# Mutating a minibinder against a DUF7336 domain-containing protein

The target, a DUF7336 domain-containing protein from Eubacteriales: MKCYLMYHIHVFEDETKDYKIIGVFTSYDKALDVKGKYSSELVGFKDYPSGFCIEEFEVVGLDVAKQRTVYVIFTYIYKDGEEEELSVIKIVRNKKEFKKFIKKYKSKYKIKKNQYFEYEEHNLNEKCWQEGFITYDCKYEGNI

The starting 63-residue minibinder: MFDLEVRVRGDPTLREARARVYAVVRELRERGKEYAIVSIEKKLVRADGEEYSEYRAYLERLN

The binder's first strand pairs through backbone hydrogen bonds with the target stretch from Trp129 to Cys138. Its side chains also reach target Phe12, Asp14, Thr16, Asp18 and Lys20, while its other strands meet target Asp80, Glu82 and Glu131. All structures and binding outcomes here are computed rather than measured.

## 1. Y35F

Is Y35F tolerated without loss of predicted affinity?

Yes, and predicted affinity even improves. Binder Tyr35, in the second strand, hydrogen-bonds to target Glu131 and lies against it. Phenylalanine keeps only the packing, and binder Arg61 now also packs against Glu131, so the hydroxyl appears dispensable. Phe35 enters the working design.

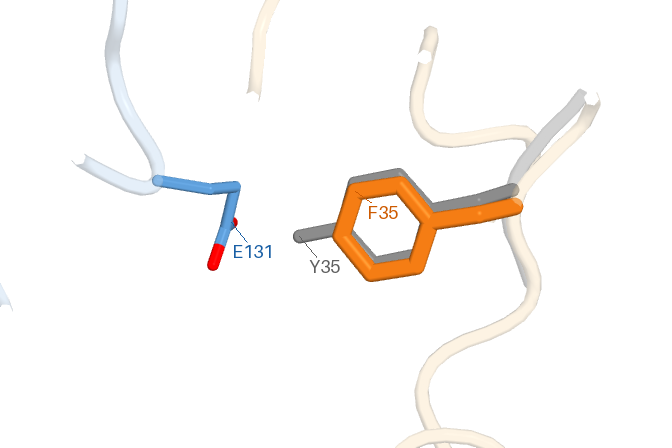
Y35F beside target Glu131, with the old side chain gray, the new one orange and target residues blue. These views use one predicted model apiece and draw its polar contacts as dashes; a bond that most other predictions lack is treated as absent in the text.

## 2. D11A

Does D11A raise, lower or preserve predicted binding?

It lowers it sharply. Binder Asp11, in a loop, has no steady target contact, and alanine only grazes target Cys138. Contacts shift along the first strand, where binder Arg7 stops packing on target Asp18 and gains His10 and Phe133. The aspartate may help shape the loop. The mutation is dropped.

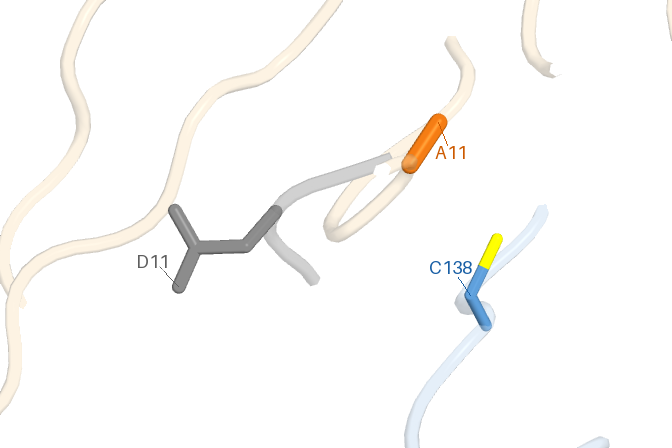
D11A near target Cys138, with the old binder laid onto the new pose.

## 3. K43R

Does K43R improve or worsen modelled binding?

Neither; it looks neutral. In the binder's second strand, lysine and arginine alike barely reach target Glu82, so exchanging one positive group for another plausibly matters little. Lys43 stays.

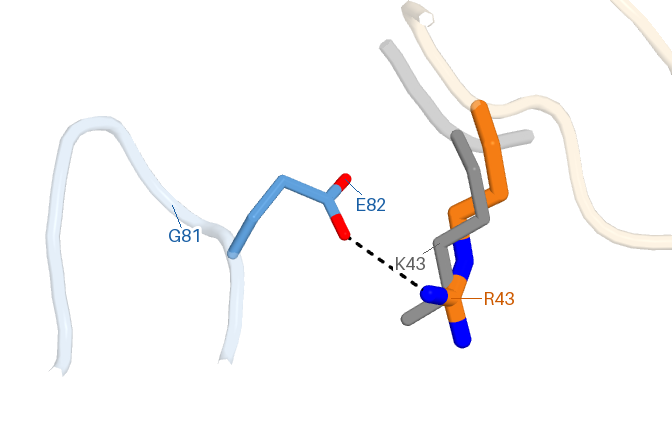
K43R near target Gly81 and Glu82.

## 4. F2Y, G10Y and D11A

True or false: this triple mutant is predicted to outperform the working design.

False, it is predicted to underperform. Binder Tyr2 still rests on target Trp129 but lacks Phe2's backbone hydrogen bond. Tyr10 packs against target Asp137 and Lys139, where glycine hardly touched the target, and Ala11 again grazes Cys138. Binder Arg9 loses its hydrogen bond to target Thr16. Step 2 makes D11A a suspect, but these three loop mutations are judged together, and none is kept.

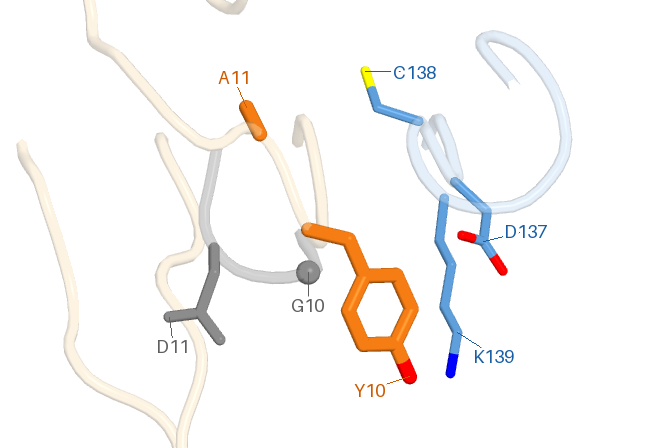
G10Y and D11A beside target Asp137, Cys138 and Lys139.

## 5. F2Y

Is F2Y alone tolerated without loss of predicted affinity?

Yes, with predicted affinity about unchanged. This time binder Tyr2 keeps both the packing and the backbone hydrogen bond with target Trp129. Either aromatic ring seems to serve, so F2Y alone is unlikely to explain step 4. Phe2 stays.

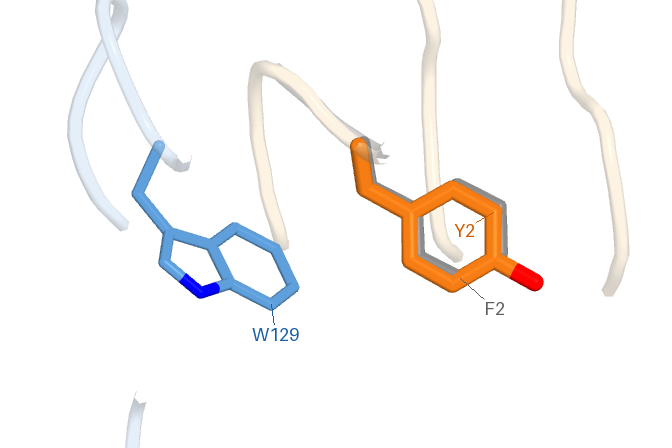
F2Y against target Trp129.

## 6. R20L

Does R20L raise, lower or preserve computed binding?

It preserves it. Binder Arg20 lies in the helix and leans on target Tyr136, as does leucine. This suggests that a hydrocarbon surface can do the job without the charge. The working design retains Arg20.

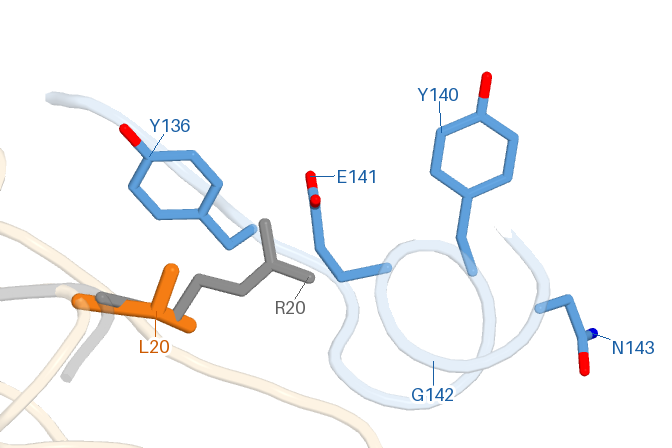
R20L beside target Tyr136 and the stretch from Tyr140 to Asn143.

## 7. M1L

Does M1L improve or worsen predicted binding?

It worsens it. At the binder's N-terminus, both methionine and the branched leucine pack against target Cys128, so the contacts do not explain the loss. Leucine is not adopted.

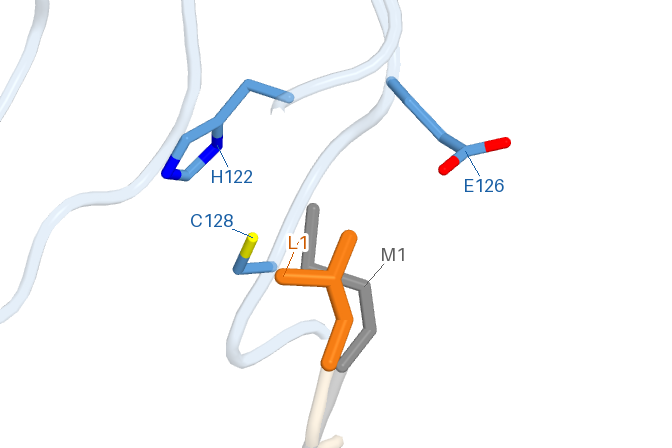
M1L near target His122, Glu126 and Cys128.

## 8. L4H

True or false: L4H is expected to bind better than the working design.

False, it is expected to bind worse. Binder Leu4, in the first strand, packs against target Glu131, Gly132 and Ile134. Histidine contacts Glu131, Phe133 and Ile134 and hydrogen-bonds to the backbone of Glu131 and Gly132, while binder Asp3 stops packing on Glu131. The new bonds may not repay the cost of taking a polar ring out of water beside Ile134. Leu4 stays.

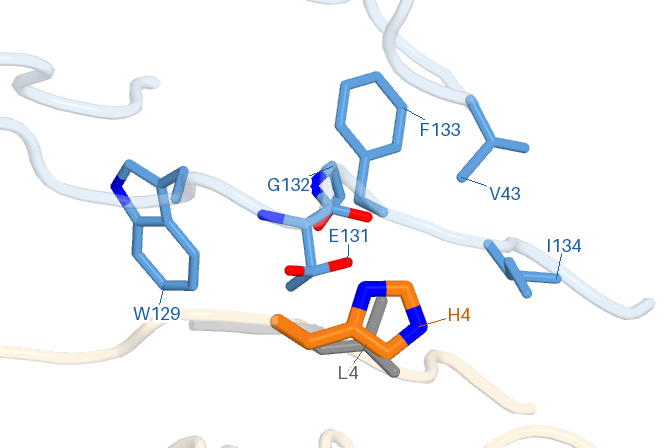
L4H among target Val43, Trp129 and Glu131 to Ile134.

## 9. V8F, R9I and R56K

Are these three mutations tolerated without loss of predicted affinity?

No, predicted affinity falls steeply. The variant cannot be placed on the target with confidence, so only the old contacts are informative. Binder Val8 just brushes target Tyr136 and Cys138, and binder Arg56, in the third strand, forms a salt bridge with target Glu82.

Binder Arg9 does much more. It packs on target Phe12, Thr135 and Asp137, forms a salt bridge with Asp14, hydrogen-bonds to Thr16 and pairs its backbone with Tyr136 and Cys138. Isoleucine cannot supply the polar side-chain contacts, making R9I a plausible but unisolated cause. All three are dropped.

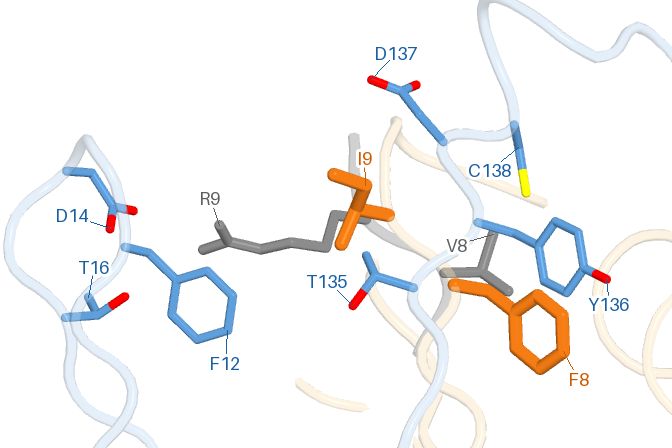
V8F and R9I with target Phe12, Asp14, Thr16 and Thr135 to Cys138.

## 10. M1F, D3E and R56M

Does this combination raise, lower or preserve modelled binding?

It lowers it. Binder Phe1 touches target His122 as well as Cys128, and Glu3 keeps Asp3's backbone bonds to target Gln130, Glu131 and Gly132. Met56 gives up the salt bridge to target Glu82 and finds no steady partner. That lost charge pair could be responsible, but so could the change at position 1, already sensitive in step 7. The working design is unchanged.

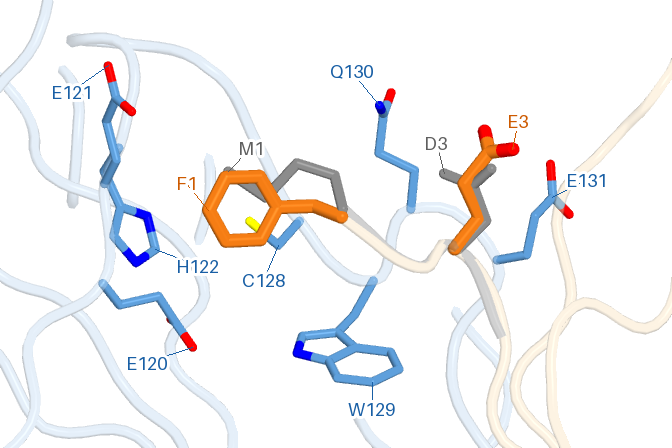
M1F and D3E near target Glu120 to His122 and Cys128 to Glu131.

## 11. E5Q

Does E5Q improve or worsen predicted binding?

It improves it greatly. Binder Glu5, in the first strand, forms a salt bridge with target Lys20 but sits close to the like-charged target Asp18. Glutamine hydrogen-bonds to Lys20 and keeps the packing on Lys20 and Trp129, along with the backbone bonds to Gly132 and Ile134. Relief of repulsion probably helps in this design, even though binder Arg9 loses its bond to target Thr16. Gln5 is carried forward.

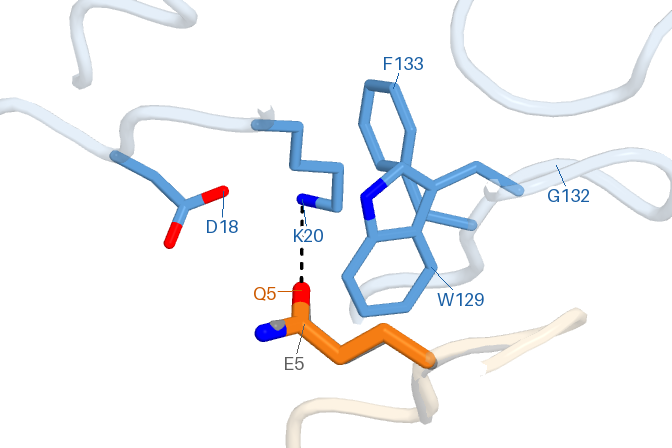
E5Q among target Asp18, Lys20, Trp129, Gly132 and Phe133.

## 12. R20N

True or false: R20N is predicted to outperform the working design.

False, it is predicted to do far worse. Binder Arg20 now packs against target Tyr136 and Ile144 and forms a salt bridge with Glu141. Asparagine keeps only Tyr136. Since the uncharged leucine was tolerated in step 6, the likelier problem is a short polar side chain that covers the ring poorly and favors helices less. Asparagine is discarded.

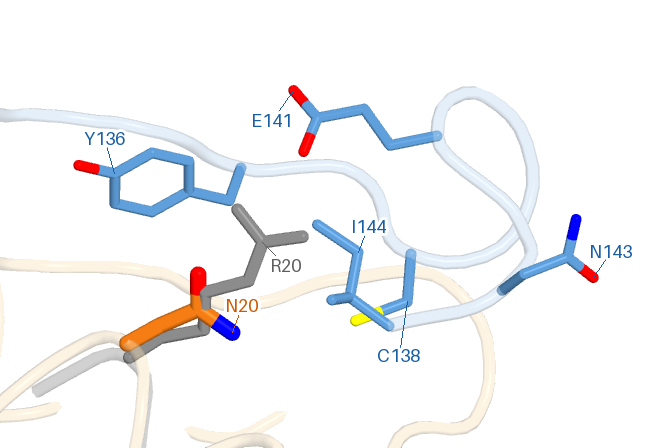
R20N near target Tyr136, Cys138, Glu141, Asn143 and Ile144.

## 13. M1K, R20L and L44T

Is this trio tolerated without loss of predicted affinity?

Yes, and predicted affinity rises. Binder Lys1 has only slight contact with target Cys128, and Leu20 keeps target Tyr136 while giving up Glu141 and Ile144. In the binder's second strand, Leu44 scarcely reached target Asp80 and Glu82, whereas Thr44 hydrogen-bonds to Glu82 through both backbone and side chain. Those bonds are a reasonable explanation, but no variant isolates them. All three mutations join the working design.

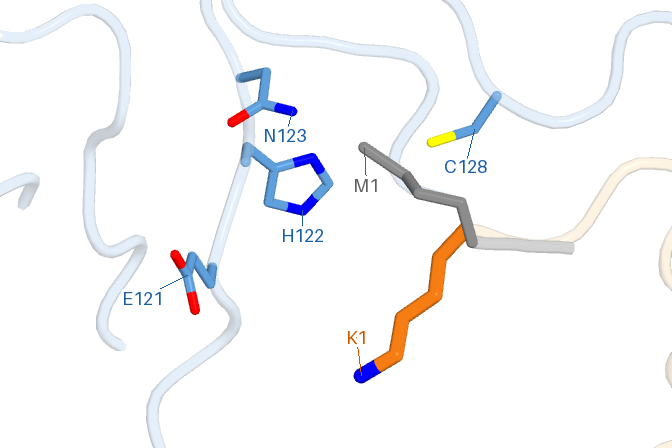
M1K near target Glu121, His122, Asn123 and Cys128.

## 14. Q5E

Does the reversal Q5E raise, lower or preserve computed binding?

It preserves it. Binder Gln5 here hydrogen-bonds to target Asp18 and Lys20, while glutamate restores both the Lys20 salt bridge and the repulsion with Asp18. Binder Arg7 loses its hydrogen bonds to target His10 and Thr135 but gains packing on Asp18. The advantage seen in step 11 thus seems to depend on the rest of the binder, for reasons the contacts leave unclear. Gln5 stays.

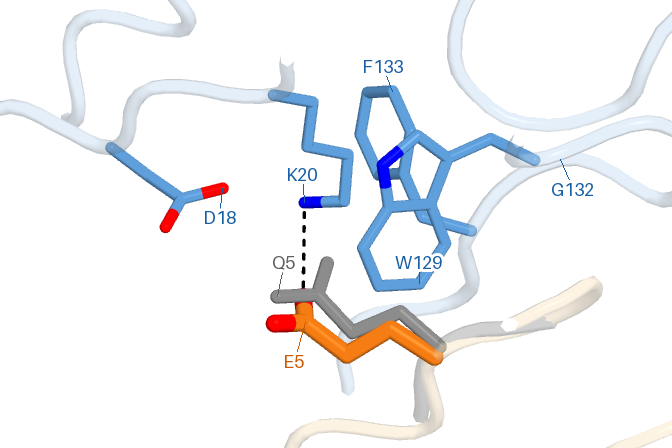
Q5E among target Asp18, Lys20, Trp129, Gly132 and Phe133.

## 15. K1N

Does K1N improve or worsen modelled binding?

It worsens it, although binder Asn1 packs against target Cys128 more than lysine does. Lysine's charge might suit the acidic target surface nearby, but no salt bridge appears to support that idea. Lys1 stays.

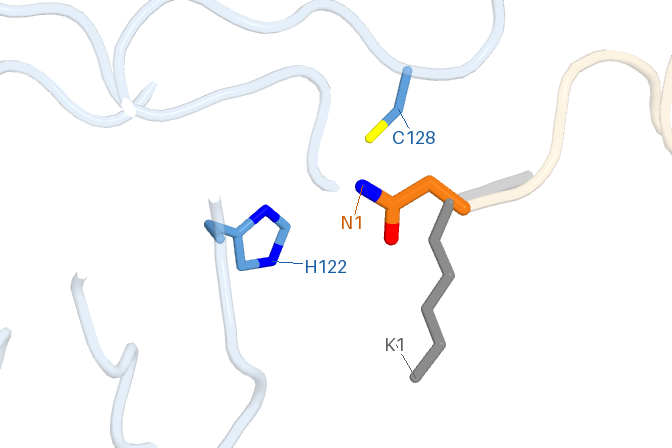
K1N near target His122 and Cys128.

## 16. V45S

True or false: V45S is expected to bind better than the working design.

False, the two are expected to tie. Binder Val45, in the second strand, packs against target Asp14 and Thr16. Serine trades this for a hydrogen bond to Thr16, apparently an even exchange, and binder Arg61 stops packing on target Glu131. Val45 stays.

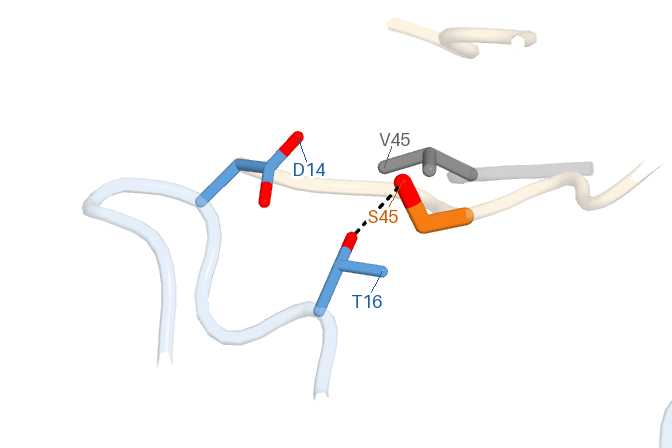
V45S beside target Asp14 and Thr16.

## What the target wants from a binder

The best design comes from step 13 and carries M1K, E5Q, R20L, Y35F and L44T. It has a confidently modelled interface and is predicted to bind far better than the start.

Its sequence: KFDLQVRVRGDPTLREARALVYAVVRELRERGKEFAIVSIEKKTVRADGEEYSEYRAYLERLN

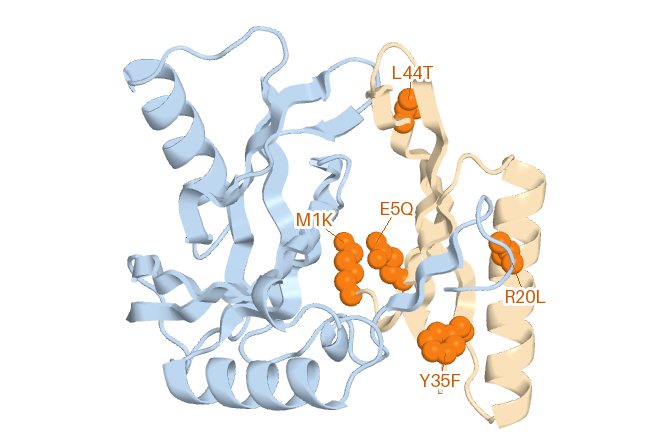
The final complex, with the target pale blue, the binder pale orange and side chains that differ from the start shown as orange spheres.

The predictions favor a binder whose residues 2 to 9 pair with the target backbone from Trp129 to Cys138. Along that stretch, they favor an aromatic ring at position 2 on target Trp129, leucine at 4 against Ile134, and glutamine at 5 between Asp18 and Lys20, though glutamate ties in the final background. Binder Arg7 and Arg9 form salt bridges with target Asp18 and Asp14, but neither is tested alone.

Elsewhere, the predictions favor leucine or arginine at binder position 20 over target Tyr136, and phenylalanine at 35 against Glu131. Binder Lys1 and Thr44, the latter bonded to target Glu82, belong to a favorable combination. Positions 43 and 45 tolerate the substitutions tried.

The predictions argue against histidine at binder position 4, alanine at 11, asparagine at 20, and leucine or asparagine at 1. Both combinations that replace binder Arg56 also fare worse. Added contacts alone, as at positions 1 and 4, do not ensure better predicted binding.